# Reading an antibody interface, substitution by substitution

A glutamate on a helix is the only acidic side chain in this antibody's site, a patch of helices and loops. The target is a methylated-DNA-[protein]-cysteine S-methyltransferase DNA binding domain-containing protein from leotiomyceta.

Target: MPRSDEAQAFFHAVYSAVQEIPHGKVTTYGHIAMLVGTPQRPRQVGVCLKHLPADPSQPFNHENVPWQRVINSKGQISPRIPLTS

Starting antibody Fv: VH: QVQLLESGGKLVKPGGSLRLSCAASGFTFSKYNMIWIRQAPGKGLEWISYINRNSYLIIYADSLMGRFTISRDNAKNSLYLQMNSLRTEDTAVYYCARLPDFKRPWEGEEPDGSHWGQGTLVTVSS VL: DIVMTQSPLSLPVTPGEPASISCRSSQSLVGGDGNDFLEWYLQKPGQSPQLLIYLASKRASGVPDRFSGSGSGTDFTLKISRVEAEDAGVYYCMQIFEAPYTFGGGTKVEIK

Modelled complex:
């Protein structure tokens, strides 16, 4: 998926922040947006996670970014965090 | 104790270049997003640039695009600002600052607050 | 750009009396997590600005409890319950919601 350099920088910042979520913990899209210094962009955090590559040769991918540990502020998406531990 | 110490401020001529450094101590530098702010003599505060903790995201004030470059070296606990094509209106005290660490609740601790350095004076004059 | 408007510009205060400083933003500062991305700073004469309040209402480490922040969205208030001589200086609000990050114009608190 082609991205501008600016968009790729944001995607990688988000993935790196999500990698920091400890095993057994969850956080919100808004908290991740705050961690990367863009608290106004929680929807774009969601976009980043939906575009996370499955290809394991990519520096950030489904195997090394725990996207399931990020939930909406109401806790309505992926409430089965213990099943993904 | 948390300390941020800016250095490198001096008198330079218009059109010149200058690199500022910010040395961090007393905290885990790599956990924090960082910014530069400046204050012209007798004036208010102006944000200049932002860099996230691992340098993936960098943002500049629009008026400074292309002239200044923020960078950091987490192994050396240092933040930098490269300033090129300096103008008289760039005369200011330059501060580095760390933004709050919003990861601390995962670690069972209260969030940190922001912390600013003491500043370094840059004077751009003929 | 988000405009931050502080009032008053100057606030002479008798020691021991309360003080209140207003900051209004041109846009809501509420992020996706529900927090207000608003900070308060004090710059004492000859010193760098120091953080007093973050996330609109949380007191920074080492800041006396006579300082409190309140408000949400676009209207924010810093209160000093009993002003002391060491509280003199210029107070600024700052939004860290959206770049360019912007500051209020400052409120100079003077001890009468």
């Amino acid at each position: 998926m082609p991205r501008s350099d600016e968009a790729q920088a944001f995607f990688h910042a988000v993935y790196s922040a999500v990698q920091e979520i400890p095993h057994g913990k969850v956080t919100t899209y808004g908290h991740i947006a705050m961690l990367v210094g863009t608290p106004q962009r929680p929807r774009q955090v969601g976009v980043c996670l939906k575009h996370l590559p499955a290809d394991p040769s990519q520096p950030f991918n489904h195997e090394n970014v725990p996207w399931q540990r990020v939930i909406n502020s109401k806790g309505q998406i992926s409430p089965r965090i213990p099943l993904t531990s | 104790q948390v300390q941020l110490l800016e250095s490198g401020g001096k008198l330079v001529k218009p059109g010149g270049s200058l690199r500022l450094s910010c040395a961090a101590s007393g905290f885990t530098f790599s956990k924090y997003n960082m910014i530069w702010i400046r204050q012209a003599p007798g004036k208010g505060l102006e944000w200049i640039s932002y860099i996230n903790r691992n340098s993936y995201l960098i943002i500049y004030a629009d008026s400074l695009m292309g002239r200044f470059t923020i960078s950091r070296d987490n192994a050396k606990n240092s933040l930098y600002l490269q300033m090129n094509s300096l103008r008289t209106e760039d005369t200011a005290v330059y501060y580095c600052a760390r933004l709050p660490d919003f990861k601390r609740p995962w670690e069972g601790e209260e969030p940190d607050g922001s912390h600013w350095g003491q500043g370094t004076l840059v004077t751009v004059s003929s | 750009d988000i405009v931050m408007t502080q009032s008053p510009l100057s606030l002479p205060v008798t020691p021991g009396e309360p003080a209140s400083i207003s900051c209004r933003s041109s846009q809501s500062l509420v992020g996706g997590d529900g927090n207000d991305f608003l900070e308060w700073y004090l710059q004492k004469p000859g010193q760098s600005p120091q953080l007093l309040i973050y996330l609109a209402s949380k007191r920074a480490s080492g800041v006396p409890d006579r300082f409190s922040g309140s408000g949400s969205g676009t209207d924010f208030t810093l209160k000093i319950s009993r002003v002391e001589a060491e509280d003199a200086g210029v107070y600024y609000c700052m939004q860290i919601f959206e770049a360019p990050y912007t500051f209020g114009g400052g409120t100079k608190v003077e001890i009468k």

All structures and binding outcomes here come from computation, and none is measured. Numbering is sequential along each chain. Antibody residues are marked heavy or light; unmarked residues are the target's. Each candidate is built from and compared with the incumbent, the best design so far.

## Heavy W106V + light F37I

Problem: Heavy Trp106, in CDR-H3, lies against Glu20, Ile21, Pro22, Thr27, His31 and Leu35. Light Phe37, in CDR-L1, covers Met34 and Pro39. What do smaller, branched side chains do?

Solution: Predicted affinity falls, and the incumbent stays. No reliable binding pose emerges. Both replacements are hydrophobic but probably cover too little surface, though their effects cannot be separated.

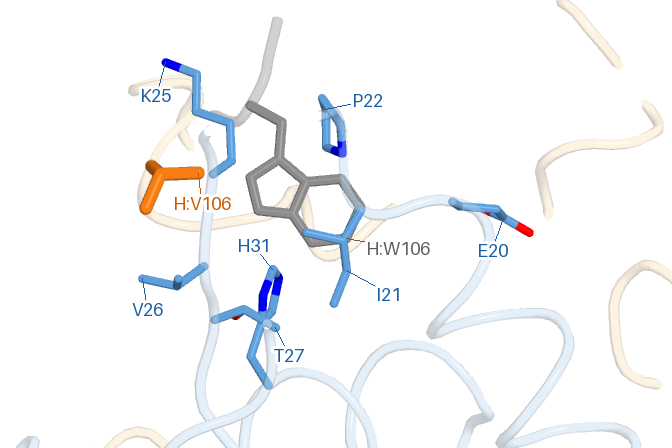
Heavy W106V near Glu20, Pro22 and His31, with the old side chain gray, the new one orange and target residues blue. Dashes in these pictures mark polar contacts in a single prediction; the text goes by what most predictions agree on, which may be fewer bonds.

## Heavy E110P + light K58N

Problem: Neither heavy Glu110 in CDR-H3 nor light Lys58 in CDR-L2 steadily touches the target. What follows from removing their charges?

Solution: The calculation favors the pair, which becomes the incumbent. Neither new residue makes steady contact, so contacts do not explain the gain. Proline might stiffen the loop.

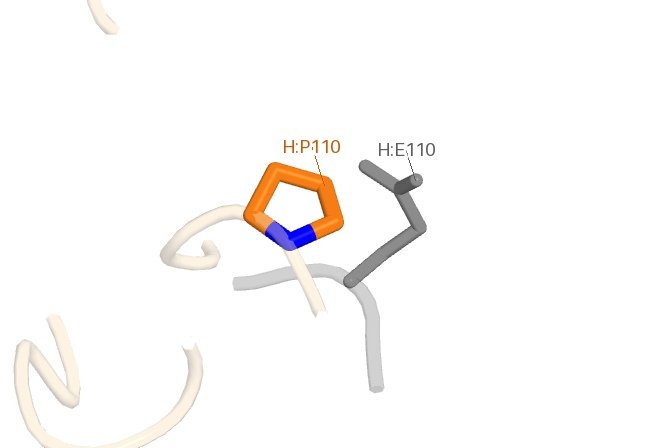
Heavy E110P, with no target residue close enough to draw.

## Heavy F102D + light F97W

Problem: Heavy Phe102 rests on Met34 and Leu35, and its backbone hydrogen-bonds to His31. Light Phe97, in CDR-L3, meets Gln40. How do an acid and a larger ring fare?

Solution: Computed binding goes down; both are dropped. Light Trp97 reaches Pro39 as well as Gln40, but heavy Asp102 only grazes Leu35, and the Glu20 salt bridge passes from heavy Lys103 to heavy Arg104. Lost hydrophobic packing is a plausible cause.

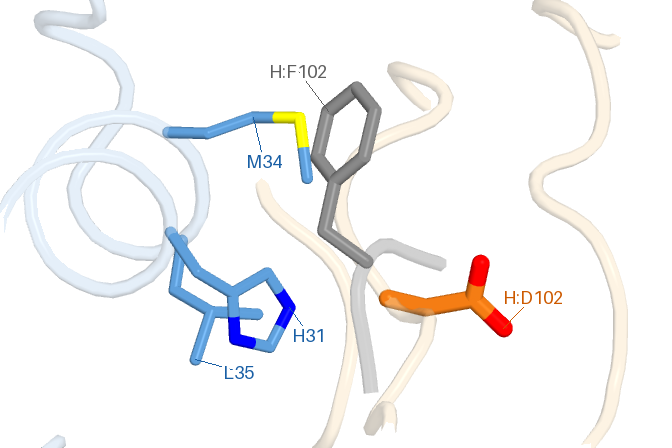
Heavy F102D beside His31, Met34 and Leu35.

## Light F97M

Problem: Light Phe97 leans on Gln40. What happens with flexible methionine?

Solution: The substitution is predicted to be severely damaging and is discarded. The complex cannot be modelled with confidence, suggesting that a flat, rigid ring matters more here than hydrophobicity alone.

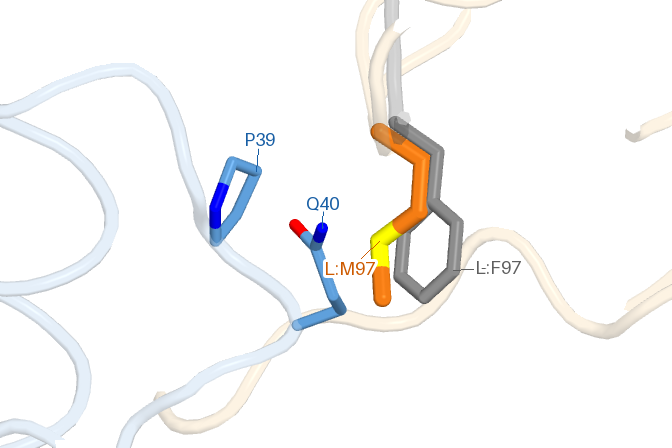
Light F97M beside Pro39 and Gln40.

## Heavy P110E + light E98Q

Problem: Heavy Pro110 makes no steady contact, while light Glu98 sits against Gln40. What if the first reverts and the second loses its charge?

Solution: The calculation disfavors this candidate, so the incumbent holds. Light Gln98 still meets Gln40 and heavy Glu110 stays clear, but heavy Phe102 loses His31 and Leu35, and heavy Arg104 replaces heavy Lys103 at Glu20. This hints that proline helps shape CDR-H3, without isolating its role.

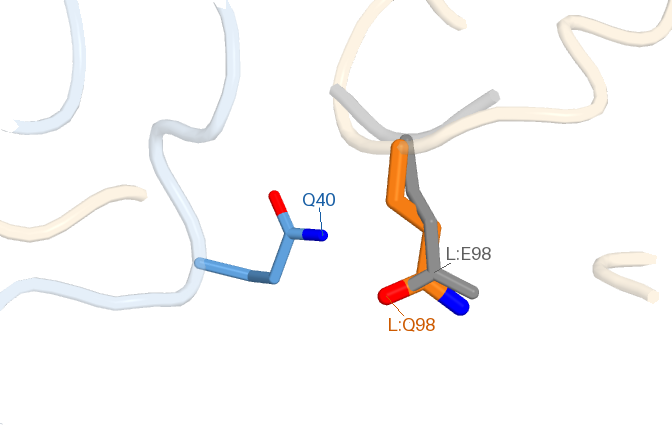
Light E98Q beside Gln40.

## Heavy F102R

Problem: Heavy Phe102 covers Met34 and Leu35, with a backbone bond to His31. How does arginine compare?

Solution: Predicted affinity falls sharply, and phenylalanine stays. No dependable pose is found. Taken with the aspartate candidate, this suggests that the nonpolar patch suits neither charge.

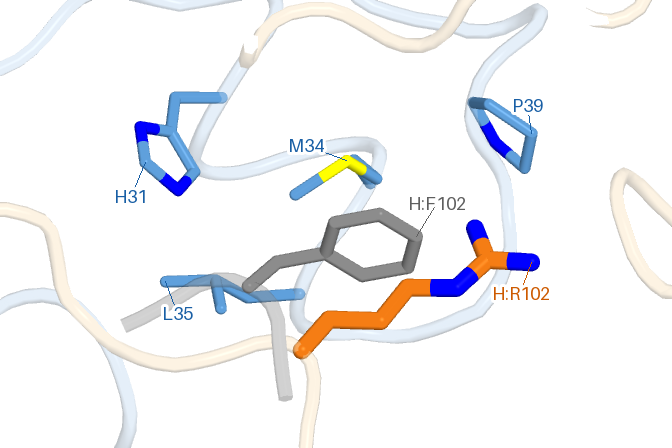
Heavy F102R near His31, Met34, Leu35 and Pro39.

## Heavy Y50M + heavy Y56I

Problem: In CDR-H2, heavy Tyr50 hydrogen-bonds to the Val36 backbone and touches Gly37. Heavy Tyr56 lies on His12, Ala13, Ser16 and Phe60. What do aliphatic replacements bring?

Solution: The pair is predicted to destabilize the complex and is set aside. Heavy Met50, lacking a hydroxyl, loses the bond and merely brushes Gly37. Heavy Ile56 keeps His12 and Ala13 and gains Ala9, but gives up Ser16 and Phe60. Heavy Lys103 also loses its salt bridge. Either missing ring could be responsible.

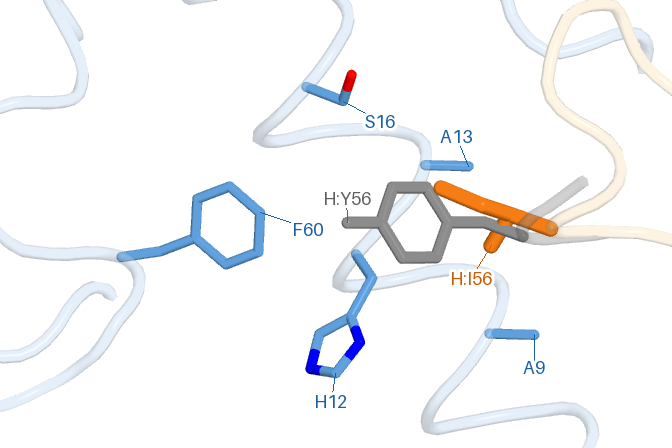
Heavy Y56I near Ala9, His12, Ala13, Ser16 and Phe60.

## Heavy W106R + light Y101S

Problem: Heavy Trp106 spans the surface from Glu20 to Leu35, and its backbone bonds to Lys25. Light Tyr101 hydrogen-bonds to the Gly37 backbone. What do arginine and serine do?

Solution: Computed binding drops steeply; neither is kept. The pose becomes uncertain. Arginine could pair with Glu20 but, like valine, lacks the broad indole face, and serine is probably too short to reach Gly37.

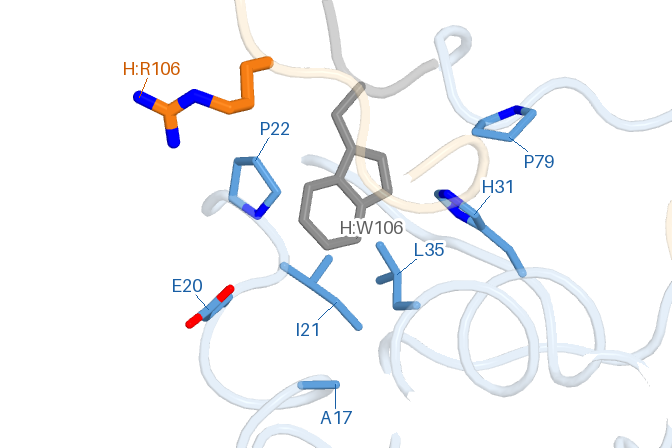
Heavy W106R near Glu20, Ile21, Pro22, His31 and Leu35.

## Heavy K103N + light D33Y

Problem: Heavy Lys103 forms a salt bridge with Glu20 and touches Leu35. Light Asp33 contacts Met34. What is the effect of making both neutral?

Solution: The calculation strongly disfavors the pair, leaving the incumbent in place. No credible pose results. Asparagine cannot form the salt bridge, and tyrosine may crowd the helix carrying Met34.

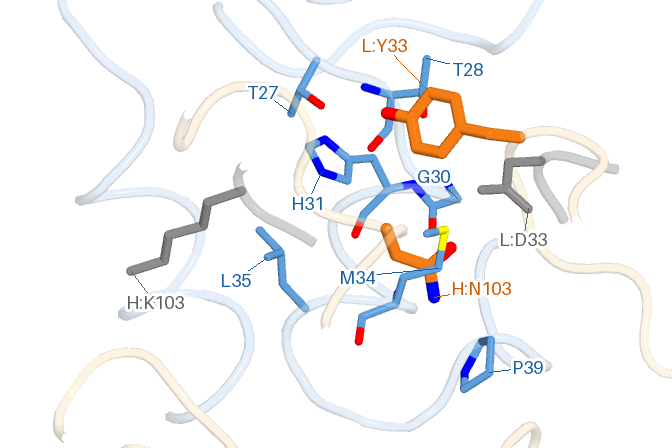
Light D33Y and heavy K103N near His31, Met34 and Leu35.

## Heavy N33P + heavy P105G

Problem: Heavy Asn33, in CDR-H1, hydrogen-bonds to the Leu35 backbone, and heavy Pro105 grazes His31. What comes of adding one proline and removing another?

Solution: These substitutions are predicted to destabilize the complex greatly and are rejected. The antibody has no trustworthy placement. Proline cannot donate the hydrogen bond, while glycine may loosen the loop beside heavy Trp106.

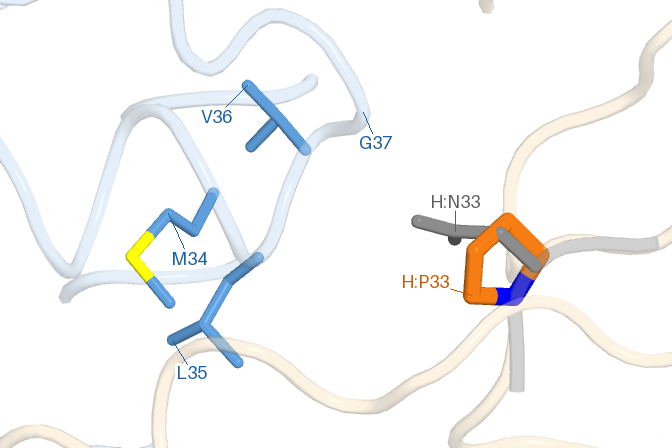
Heavy N33P beside Met34, Leu35, Val36 and Gly37.

## Light N35Y

Problem: Light Asn35, in CDR-L1, only skims Met34. How does tyrosine fare?

Solution: Predicted affinity rises, making this the incumbent. The ring settles on Met34, light Asp33 leaves that residue, and heavy Trp106 gains a hydrogen bond to Thr27. Methionine pairs well with aromatic rings, a likely source of the gain.

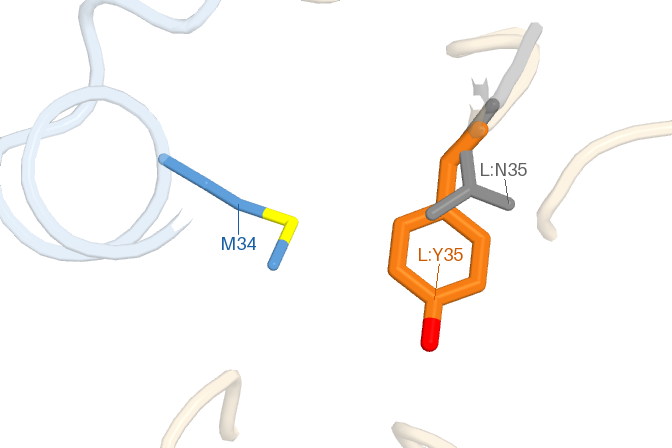
Light N35Y beside Met34.

## Heavy E109K

Problem: Heavy Glu109, in CDR-H3, has no steady target contact. What does reversing its charge do?

Solution: The substitution is predicted to be tolerated, with essentially no change, and the incumbent stays. Lysine makes no steady contact either, so charge here probably matters little.

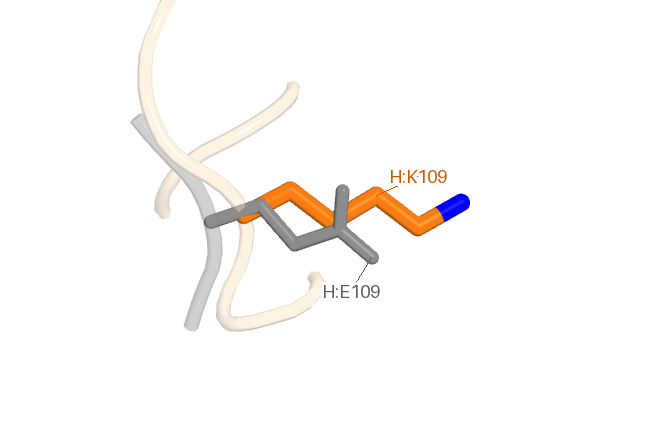
Heavy E109K, with no target residue close enough to draw.

## Heavy R53K + light F37L

Problem: Heavy Arg53 forms a salt bridge with Glu20 and bonds to the Leu35 backbone. Light Phe37 covers Met34 and Pro39. How do chemically similar replacements perform?

Solution: Computed binding goes down markedly, so both are dropped. No convincing pose remains. Lysine keeps the charge but may not reach both partners, and leucine, like isoleucine earlier, lacks the ring. Either could explain the loss.

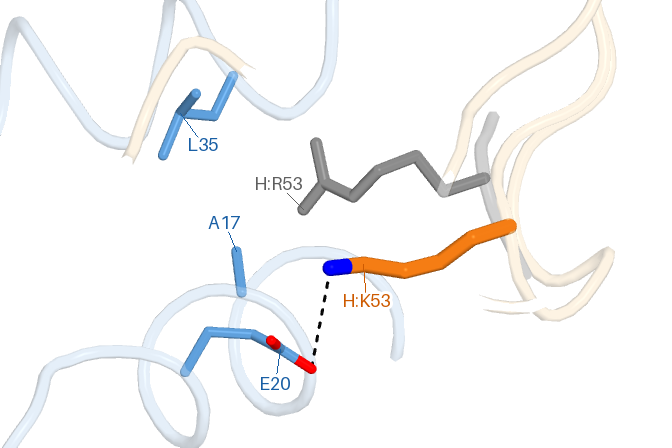
Heavy R53K near Ala17, Glu20 and Leu35.

## Heavy Y56W

Problem: Heavy Tyr56 lies on His12, Ala13, Ser16 and Phe60. What does a larger ring do?

Solution: Tryptophan is predicted to be highly damaging, and tyrosine stays. The new ring loses only Ala13, which hardly explains so large a drop. With the isoleucine candidate, it suggests that this spot selects for shape.

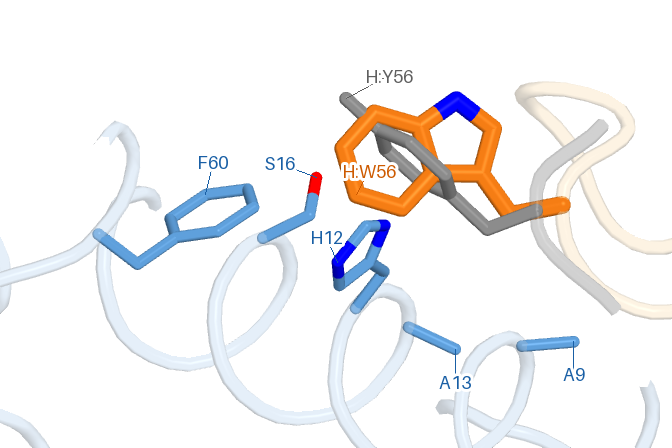
Heavy Y56W near His12, Ala13, Ser16 and Phe60.

## Heavy L57E + heavy E107Y

Problem: Heavy Leu57, in CDR-H2, rests on Phe10, while heavy Glu107 makes no steady contact. What if the acid moves to the first position and a ring takes the second?

Solution: Predicted affinity plunges, and the incumbent holds. The pose is unresolved. A charge against nonpolar Phe10 is the likelier cause, though tyrosine could disturb CDR-H3.

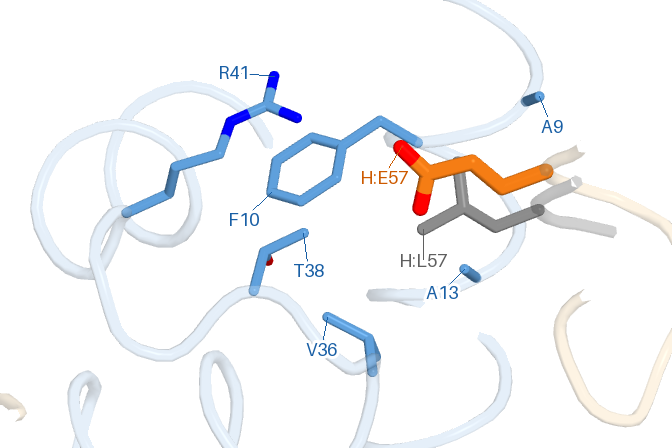
Heavy L57E near Phe10, Ala13 and Val36.

## Light D33N

Problem: In the incumbent, light Asp33 hydrogen-bonds to Thr28 and touches Gly30 and His31. What does its amide counterpart do?

Solution: The calculation disfavors asparagine, so aspartate stays. Light Asn33 bonds to Thr28 and His31 and touches Met34, yet heavy Arg104 takes over Glu20 and Leu35 from heavy Lys103, and heavy Trp106 loses its Lys25 bond. That CDR-H3 shift may outweigh the local gain.

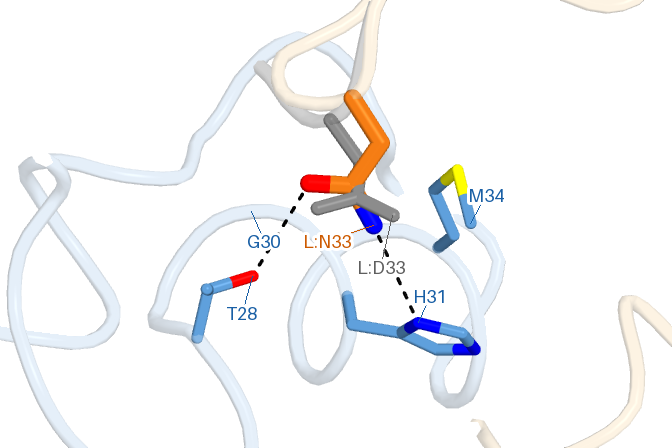
Light D33N near Thr28, Gly30, His31 and Met34.

## Heavy K31R + heavy K103R

Problem: Heavy Lys31, in CDR-H1, makes no steady contact, whereas heavy Lys103 pairs with Glu20 and touches Leu35. How does arginine fare at both?

Solution: The pair is predicted to be advantageous and becomes the incumbent. Heavy Arg103 keeps both contacts, and heavy Arg31 makes no steady one. Light Asp33 trades Thr28 and His31 for Met34, and heavy Arg53 loses its Leu35 bond. Arginine's forked tip may grip Glu20 better, but neither substitution is tested alone.

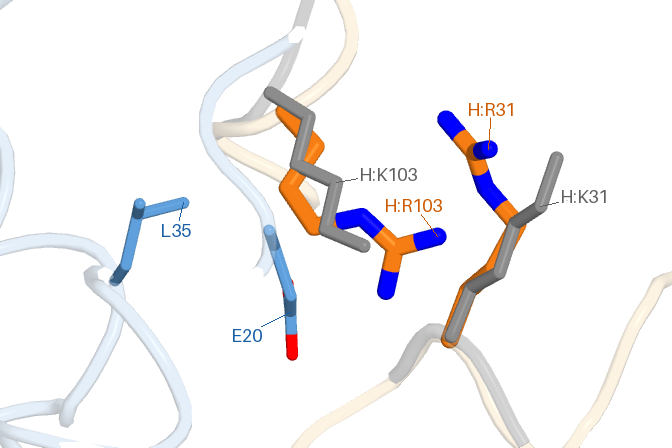
Heavy K103R and heavy K31R, with Glu20 and Leu35.

## The resulting design

The best design carries heavy K31R + K103R + E110P and light N35Y + K58N. Its computed binding is far above that of the start, and its interface is modelled with confidence.

Final antibody Fv: VH: QVQLLESGGKLVKPGGSLRLSCAASGFTFSRYNMIWIRQAPGKGLEWISYINRNSYLIIYADSLMGRFTISRDNAKNSLYLQMNSLRTEDTAVYYCARLPDFRRPWEGEPPDGSHWGQGTLVTVSS VL: DIVMTQSPLSLPVTPGEPASISCRSSQSLVGGDGYDFLEWYLQKPGQSPQLLIYLASNRASGVPDRFSGSGSGTDFTLKISRVEAEDAGVYYCMQIFEAPYTFGGGTKVEIK

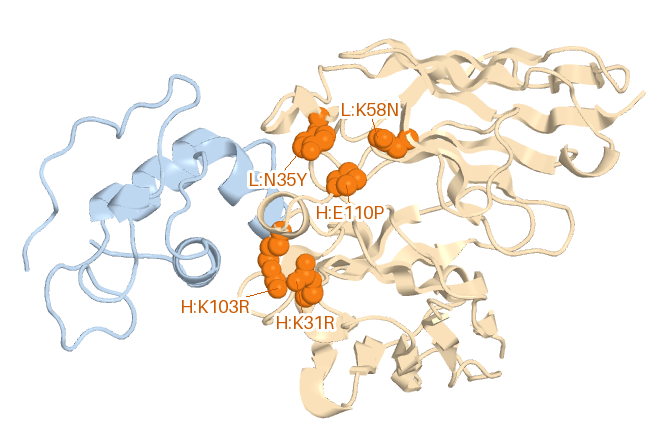
The final complex, with the target pale blue, the antibody pale orange and changed side chains as orange spheres.

## What this target wants

The predictions favor positive side chains at Glu20, supplied by heavy Arg53 and heavy Arg103, with heavy Trp106 spread across the neighboring surface. Around Met34, Leu35, Pro39 and Gln40 they favor aromatic rings: heavy Phe102 and light Tyr35, Phe37 and Phe97. Heavy Tyr56 fits the helix at His12 and Ser16, and heavy Leu57 gives Phe10 a nonpolar partner. Heavy Asn33, heavy Tyr50 and light Tyr101 provide hydrogen bonds to the backbone from Leu35 to Gly37.

The calculations argue against charge on the nonpolar patches, replacing interface rings with aliphatic chains, enlarging heavy Tyr56 and neutralizing light Asp33. They also disfavor every candidate that loses the salt bridge between heavy position 103 and Glu20. The single substitutions give the firmest guidance; preferences drawn from pairs remain tentative.